# Fitting a nanobody to a glycine-rich face of a BclA domain

A glycine-rich surface offers few side chains to grip. This site on the BclA C-terminal domain-containing protein of Cohnella sp. CIP 111063 posed that problem, mixing glycines with hydrophobic and charged residues across strands and loops. All structures and binding effects described here were computed, and none was measured in an experiment.

Target sequence: MALVTGASYNQDPGVGRGYFSSFEPLGTNGTVQINNSNVPVRLVITRYGGLPPFEVDIPGNSTFAVSINHIQTIGVLNIGGLIASGSVNLFIPE

Starting nanobody, the first lead: QVQLQESGGGLVQAGGSLRLSCTTSGLTISRYILSWFRQAPGEEREFVGAIPLSGDTTDYADSVKGRFTISRDNAKNTFYLQMNSLKTEDTAVYYCAAIKLRWDATESDYDYWGQGTQVTVSS

Modelled complex:
Amino acid sequence: MALVTGASYNQDPGVGRGYFSSFEPLGTNGTVQINNSNVPVRLVITRYGGLPPFEVDIPGNSTFAVSINHIQTIGVLNIGGLIASGSVNLFIPE
Amino acid sequence: QVQLQESGGGLVQAGGSLRLSCTTSGLTISRYILSWFRQAPGEEREFVGAIPLSGDTTDYADSVKGRFTISRDNAKNTFYLQMNSLKTEDTAVYYCAAIKLRWDATESDYDYWGQGTQVTVSS
Repeated sequence: MALVTGASYNQDPGVGRGYFSSFEPLGTNGTVQINNSNVPVRLVITRYGGLPPFEVDIPGNSTFAVSINHIQTIGVLNIGGLIASGSVNLFIPE
Repeated sequence: QVQLQESGGGLVQAGGSLRLSCTTSGLTISRYILSWFRQAPGEEREFVGAIPLSGDTTDYADSVKGRFTISRDNAKNTFYLQMNSLKTEDTAVYYCAAIKLRWDATESDYDYWGQGTQVTVSS
């Protein structure tokens, strides 16, 4: 059964904000899901172990999901011109 | 010193087209979210559209969607508003604006604005 943690976001244009951090030495493995309303955002997932961050631009009114290992932080950056809103969730497999 | 200057405004008949330019100096436009706003007399400033940082997904207000197109030319540090199928309701002063990205900010607002250019659509 997957463990779920999530946050709603509401961010002015140009604002980036972190929603999850892992303090585990090797990070967290899981599936990150974003449900994005209205304006485009950039999903930014930093990783432990010197691994490059994962970045993807998500159009308005779109849903995206990705499975990532060694998650350090999960952030959402409003790259559009209006207030961005949506949700970002982390599912951890058992 | 950062400056944004709109140009290309004027008088046009309904159904016509007009292209506005926003010429910038003192910034690298590829690092900013670039937007157009407008304000008719006695009304609040209204969002028209924005070209996001990626440039692949452009936001427009519902009232102009399908009629207006925003583009940019990074080499010229200029971005544009192409306005087609103009209506008398589009009469306003048009402003360009730019905002940069901010991590861990509580609130944000546009950093730079132009002085405005008048667009008048006659019936």

Numbering runs sequentially along each chain, without an antibody scheme. Every edit was to the nanobody's current lead.

## 1. Glycine 55 to threonine

Gly55, in CDR2, had no stable contact with the target. Predicted binding was essentially unchanged, and the lead stayed. Thr55 also made no lasting contact, while the binder's Asp59 left target Val39.

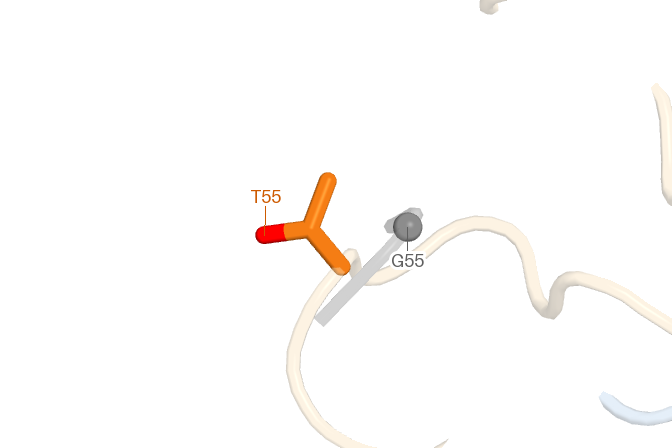
Glycine 55 to threonine, with no target residue near enough to draw; close-ups show old side chains gray, new ones orange and target residues blue. Only one of the repeated predictions is pictured each time, with dashes for its possible hydrogen bonds; a bond that most other predictions lack is treated as absent in the text.

## 2. Edits at 50, 100, 101 and 102

This variant changed alanine 50 to tryptophan, lysine 100 to threonine, leucine 101 to aspartate and arginine 102 to serine. Ala50 grazed target Gly81, and Lys100 grazed Gly14. Leu101 lay against Gly14 and Leu77, while Arg102 paired backbones with Gly14 and Gly16.

A large predicted loss ruled it out. No reliable complex emerged; tryptophan may have crowded the Gly81 loop, but no edit was isolated.

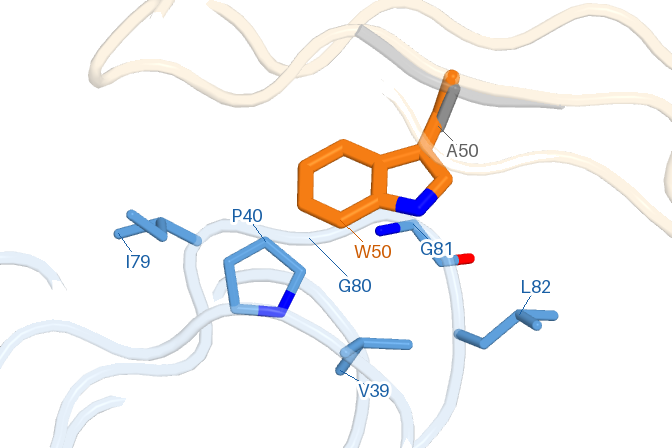
Alanine 50 to tryptophan, overlaid on the earlier pose near target Ile79, Gly80 and Gly81.

## 3. Edits at 57, 102, 103 and 110

Threonine 57 went to serine, arginine 102 to lysine, tryptophan 103 to phenylalanine and tyrosine 110 to phenylalanine. Thr57 lacked stable contacts, Arg102 paired backbones with the target, and Tyr110 hydrogen-bonded to the backbone of Gly81. Trp103 covered target Gly16, Arg17, Val44, Gly75, Val76 and Leu77.

The predicted loss was large, and the lead stood. With placement uncertain, shrinking that broad ring was only a plausible cause.

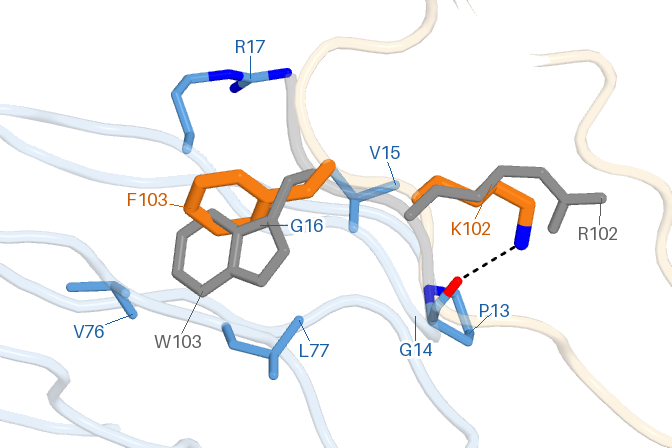
Tryptophan 103 to phenylalanine and arginine 102 to lysine, near target Gly16, Arg17 and Leu77.

## 4. Glycine 55 to serine

This edit gave the unengaged Gly55 a small polar side chain. Predicted binding held level, so the lead remained. Like threonine, serine found no partner, and binder Asp59 again left target Val39.

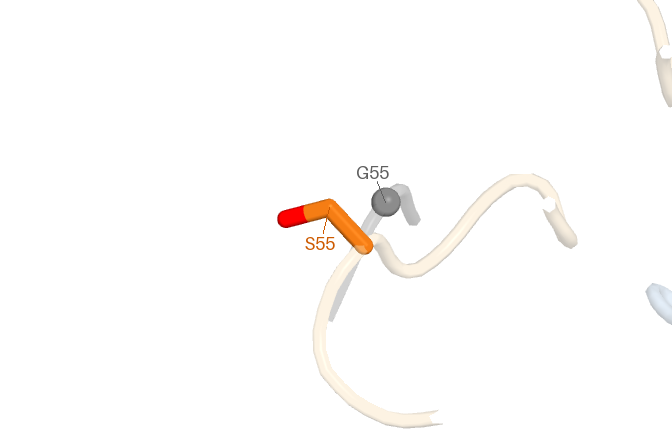
Glycine 55 to serine, with no target residue in drawing range.

## 5. Serine 54 to glycine

Ser54, in CDR2, rested against target Asp57. The edit was predicted to be neutral and was not kept. Gly54 only brushed Arg42 and Asp57, but the backbone of binder Leu53 gained a hydrogen bond to Arg42, perhaps compensating.

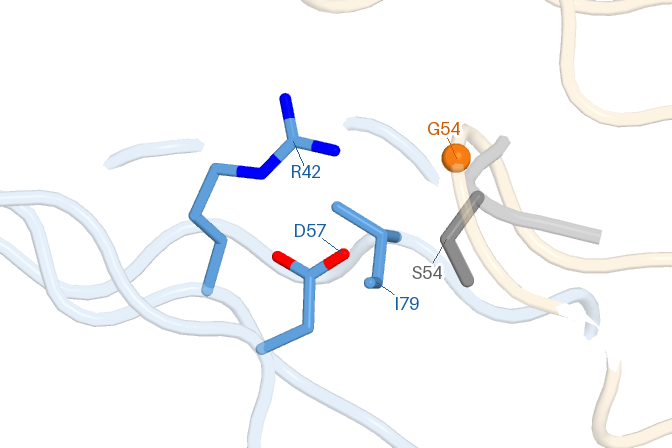
Serine 54 to glycine, beside target Arg42, Asp57 and Ile79.

## 6. Edits at 50, 59 and 110

Here the edits were alanine 50 to methionine, aspartate 59 to glutamate and tyrosine 110 to glutamate. Ala50 and Tyr110 met target Gly81, and Asp59 touched Val39.

The variant was dropped after a large predicted loss. It had no dependable pose, though bulk at 50 was again a suspect.

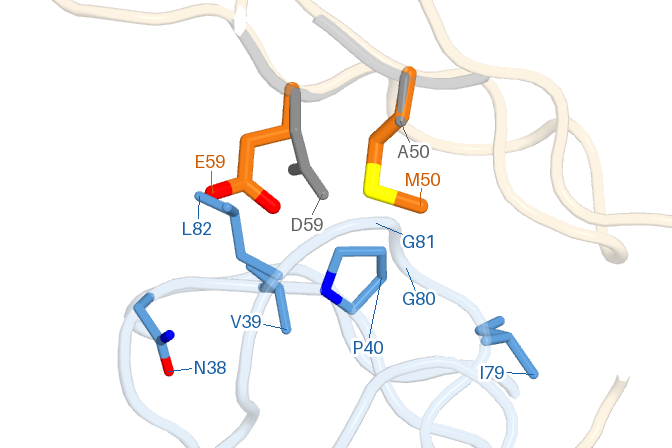
Aspartate 59 to glutamate and alanine 50 to methionine, overlaid on the earlier pose near target Val39, Pro40 and Gly81.

## 7. Edits at 101, 102 and 108

In CDR3, leucine 101 went to aspartate, arginine 102 to lysine and serine 108 to threonine. Leu101 touched target Gly14 and Leu77, Arg102 paired with Gly14 and Gly16, and Ser108 hydrogen-bonded to Asp12 and Pro13.

Predicted binding hardly moved, leaving the lead in place. Asp101 still touched Leu77, and Thr108 disengaged. Lys102 kept the pairing, as suits bonds made by the backbone. Asp101 and Lys102 were therefore unlikely to explain the earlier losses alone.

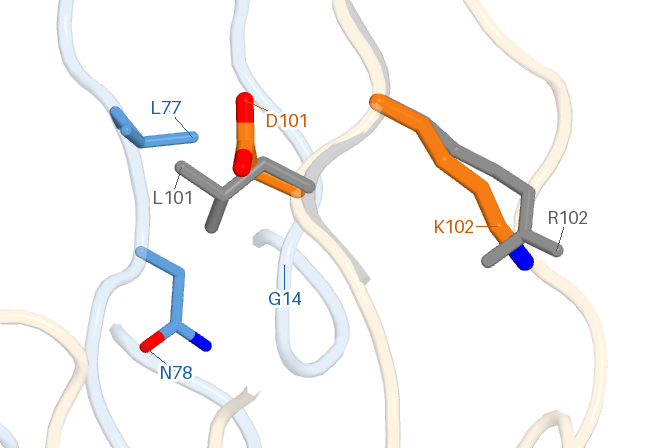
Arginine 102 to lysine and leucine 101 to aspartate, near target Gly14, Leu77 and Asn78.

## 8. Edits at 59, 102 and 103

This variant combined aspartate 59 to leucine, arginine 102 to methionine and tryptophan 103 to phenylalanine. Asp59 touched target Val39, while Arg102 and Trp103 lay along the Gly16 strand.

A large predicted loss kept the lead unchanged. The complex could not be placed reliably. Phe103 had now accompanied two such losses, suggesting, without proving, that tryptophan's larger surface mattered.

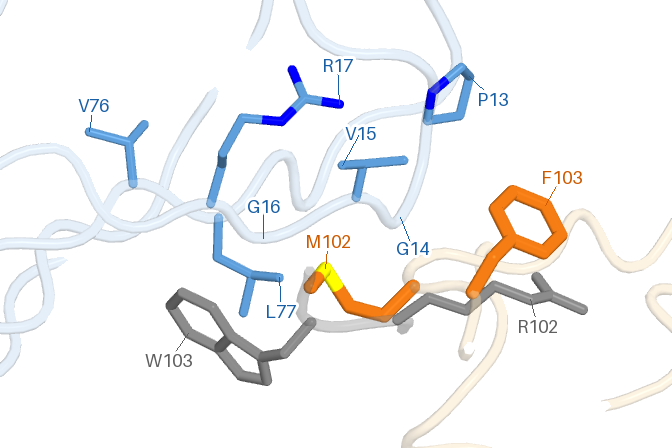
Tryptophan 103 to phenylalanine and arginine 102 to methionine, overlaid on the earlier pose near target Gly16, Arg17 and Leu77.

## 9. Edits at 53, 99, 101 and 108

The edits were leucine 53 to arginine, isoleucine 99 to tyrosine, leucine 101 to phenylalanine and serine 108 to arginine. Leu53 touched and paired backbones with target Ile79, Ile99 met Pro13, Leu101 met Gly14 and Leu77, and Ser108 bonded to Asp12 and Pro13.

The result was a large predicted loss, and nothing was kept. No trustworthy pose remained; every replacement was bigger, so crowding was possible.

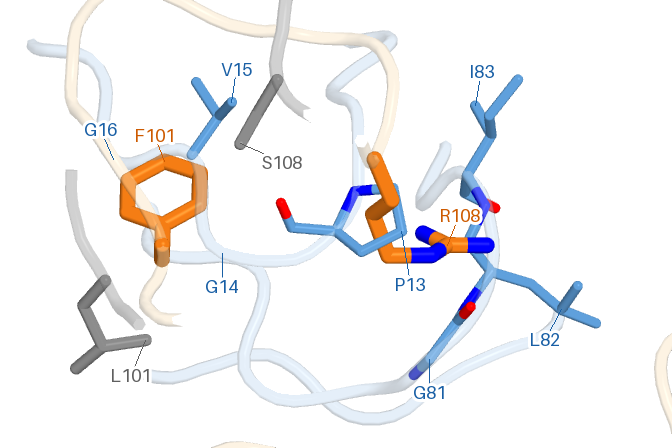
Leucine 101 to phenylalanine and serine 108 to arginine, overlaid on the earlier pose near target Pro13, Gly14 and Gly16.

## 10. Proline 52 to asparagine

Pro52, in CDR2, sat against target Pro40 and Ile79. No real change was predicted, and proline stayed. Asn52 retained Ile79 while binder Asp59 reached Pro40, so the ring appeared dispensable.

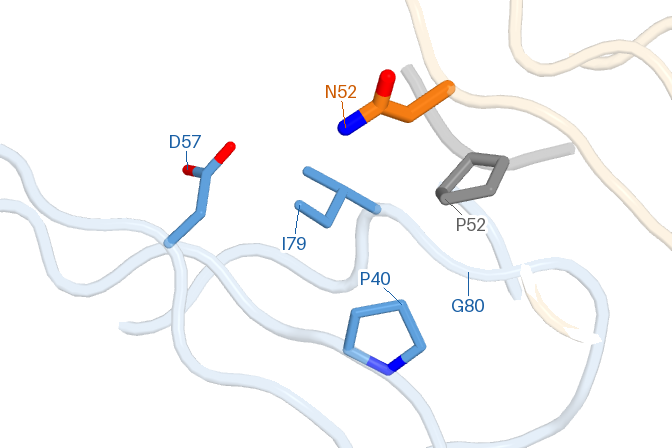
Proline 52 to asparagine, near target Pro40 and Ile79.

## 11. Edits at 35, 54, 101 and 102

Serine 35 went to leucine, serine 54 to isoleucine, leucine 101 to phenylalanine and arginine 102 to lysine. Ser35 skimmed target Gly81, Ser54 touched Asp57, and Leu101 and Arg102 met Gly14 and nearby strand residues.

This variant suffered a large predicted loss and was discarded. Its pose was unresolved. Phe101 recurred from variant 9, although Leu35 could also have crowded Gly81.

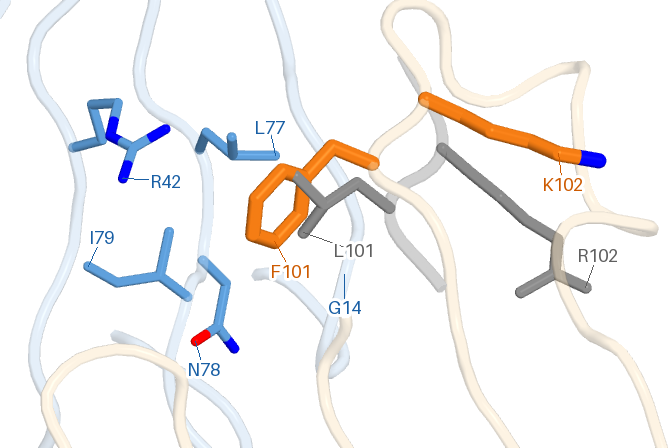
Leucine 101 to phenylalanine and arginine 102 to lysine, near target Gly14, Leu77 and Ile79.

## 12. Serine 108 to threonine

Ser108 hydrogen-bonded to target Asp12 through its backbone and to Pro13 through its hydroxyl. Predicted binding stayed about the same, as did the lead. Thr108 lost both bonds, implying that they contributed little.

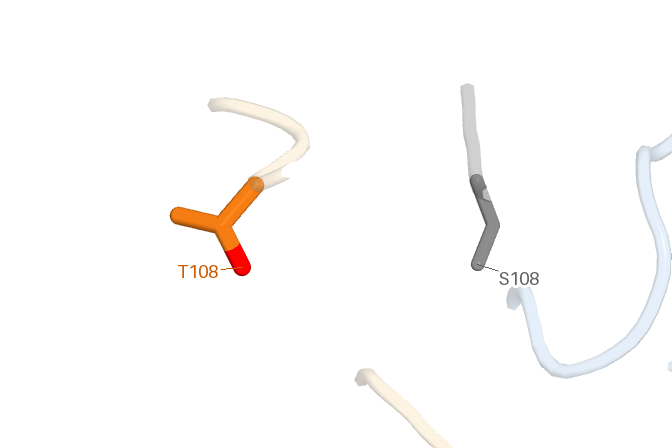
Serine 108 to threonine, with the old binder overlaid on the new pose and no target residue in range.

## 13. Serine 108 to lysine

This edit put a positive charge where Ser108 had met target Asp12 and Pro13. It brought neither a predicted gain nor a loss and was not retained. Lys108 formed no salt bridge. Binder Thr106 and Tyr110 lost hydrogen bonds, while Arg102 gained one to Pro13, perhaps offsetting them.

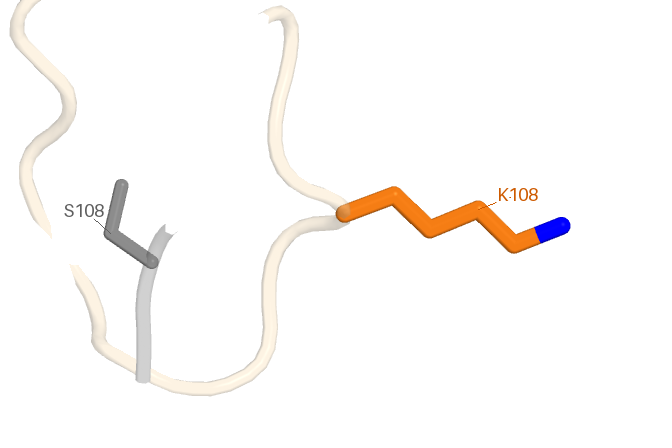
Serine 108 to lysine, with the old binder overlaid on the new pose and no target residue in range.

## 14. Serine 30 to asparagine

Ser30, in CDR1, had no persistent target contact. A predicted gain made this variant the current lead. Asn30 stayed unengaged too, but binder Ser54 gained hydrogen bonds to target Arg42, and Pro40 exchanged binder Pro52 for Asp59. The effect was probably indirect, through a shift in CDR2.

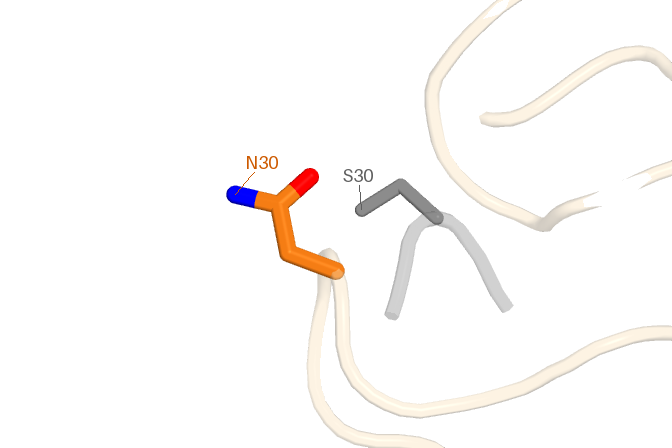
Serine 30 to asparagine, with the old binder overlaid on the new pose and no target residue in range.

## 15. Edits at 57, 101 and 107

The edits were threonine 57 to isoleucine, leucine 101 to isoleucine and glutamate 107 to arginine. In the current lead, Thr57 touched target Pro40 and Ile79 and hydrogen-bonded to the target's Asp57. Leu101 met Gly14 and Leu77, and Glu107 grazed Asp12 and Val15.

All three were carried forward on a predicted gain. Ile57 lay against target Pro40, Asp57, Pro59 and Ile79, Ile101 kept Leu77, and Arg107 formed a salt bridge with Asp12. Wider nonpolar contact and a complementary charge could both have helped.

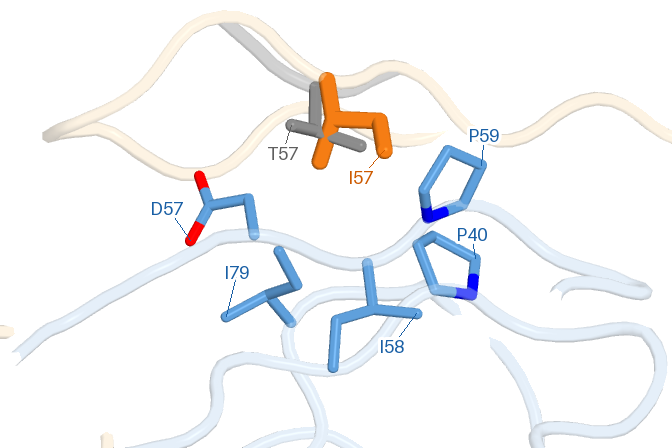
Threonine 57 to isoleucine, among target Pro40, Asp57, Pro59 and Ile79.

## 16. Edits at 29, 56, 57 and 107

Isoleucine 29 went to phenylalanine, aspartate 56 to glycine, isoleucine 57 to threonine and arginine 107 to glutamate. Ile29 was unengaged, Asp56 brushed target Asp57, Ile57 covered the patch around Pro40, and Arg107 paired with Asp12.

A predicted loss followed, and the lead held. Phe29 and Gly56 made no stable contact, Thr57 only grazed Pro40, and the salt bridge vanished. This supported the value of Ile57 and Arg107 without isolating either.

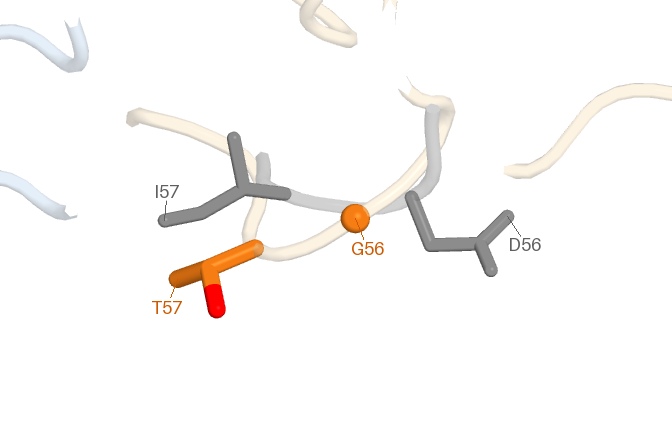
Isoleucine 57 to threonine and aspartate 56 to glycine, with the old binder overlaid on the new pose and no target residue in range.

## 17. Isoleucine 99 to leucine

Ile99, in CDR3, rested on target Pro13. The edit gave a predicted loss and was set aside. Leu99 still touched Pro13, but binder Ser54 and Asp59 lost hydrogen bonds to Arg42 and Gly81. Other contacts formed, so the cause was unclear.

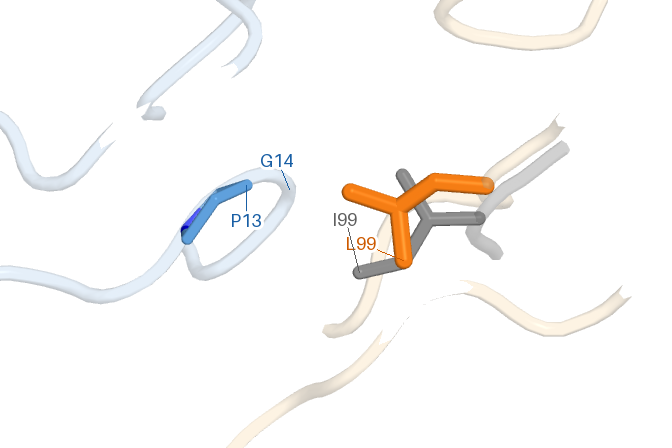
Isoleucine 99 to leucine, beside target Pro13 and Gly14.

## 18. Edits at 28, 54, 99 and 104

This variant changed threonine 28 to proline, serine 54 to glutamine, isoleucine 99 to leucine and aspartate 104 to glycine. Thr28 was unengaged, Ile99 touched target Pro13, and the backbones of Ser54 and Asp104 bonded to Arg42 and Gly16, respectively.

With a predicted gain, it became the current lead. Pro28 made no stable contact, Gln54 and Gly104 preserved the backbone bonds, and Leu99 also reached Gly14. Since Leu99 alone had given a predicted loss, the benefit presumably depended on its companions, though the contacts did not show how.

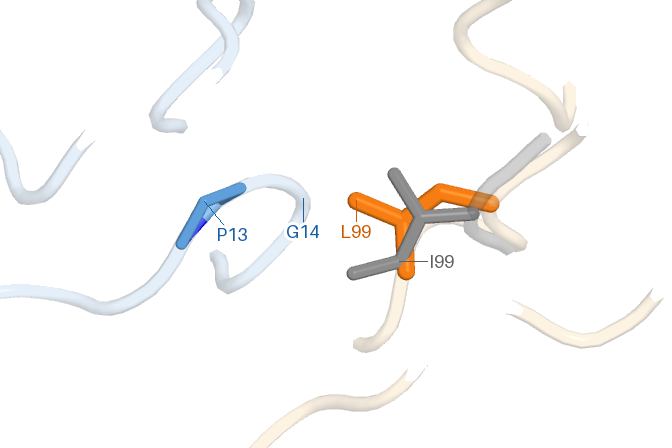
Isoleucine 99 to leucine, shown with target Pro13 and Gly14.

## 19. Edits at 59, 100 and 101

Aspartate 59 went to glycine, lysine 100 to arginine and isoleucine 101 to leucine. Asp59 now touched target Pro40 and Gly80 and hydrogen-bonded to the backbone of Gly81. Lys100 skimmed Gly14, and Ile101 met Leu77.

The outcome was a predicted loss, so the lead stayed. Arg100 remained peripheral and Leu101 regained Gly14, but Gly59 merely brushed Pro40. Removing the aspartate side chain was the likeliest cause.

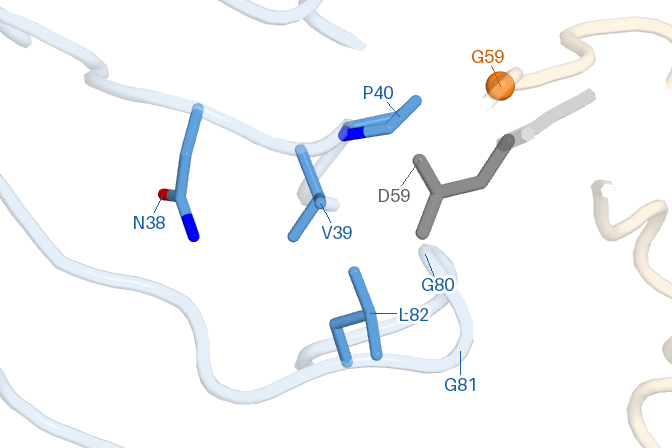
Aspartate 59 to glycine, near target Pro40, Gly80 and Gly81.

## What this target wants from a binder

Variant 18 was the best overall, with a large predicted gain over the start and a confidently modelled interface. It carried Pro28, Asn30, Gln54, Ile57, Leu99, Ile101, Gly104 and Arg107.

Final sequence: QVQLQESGGGLVQAGGSLRLSCTTSGLPINRYILSWFRQAPGEEREFVGAIPLQGDITDYADSVKGRFTISRDNAKNTFYLQMNSLKTEDTAVYYCAALKIRWGATRSDYDYWGQGTQVTVSS

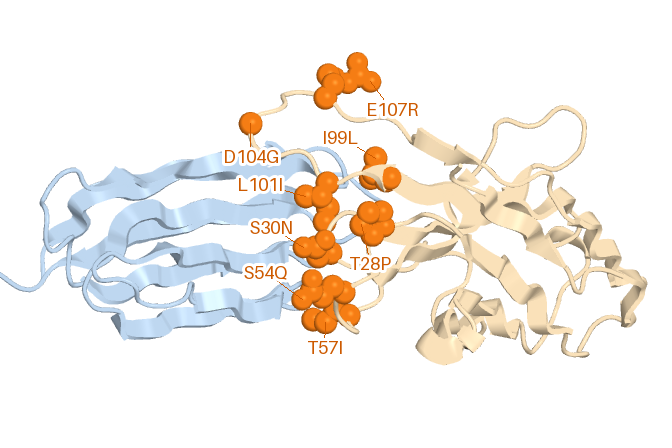
The final complex, with the target pale blue, the binder pale orange and side chains differing from the start as orange spheres.

The predictions favored a CDR3 whose backbone at 102 and 104 paired with the target's Gly14 to Gly16 strand, with Trp103 spread over Val44, Leu77 and their neighbours. They also favored aliphatic residues at 99 and 101, although 101 tolerated aspartate, and arginine at 107 opposite target Asp12.

In CDR2, the preferred combination was hydrophobic Ile57 against target Pro40 and Pro59, Asp59 bonded to Gly81, and a backbone bond from 54 to Arg42. Binder Ile33, Phe47 and Pro52 supported the target's Ile79 to Leu82 loop. Positions 55 and 108 tolerated the edits tested singly, without predicted benefit.

The predictions argued against shrinking Trp103, removing the Asp59 side chain, placing phenylalanine at 101, or adding bulk at 35 and 50 near target Gly81. Each of these warnings came from combined edits and remains an inference.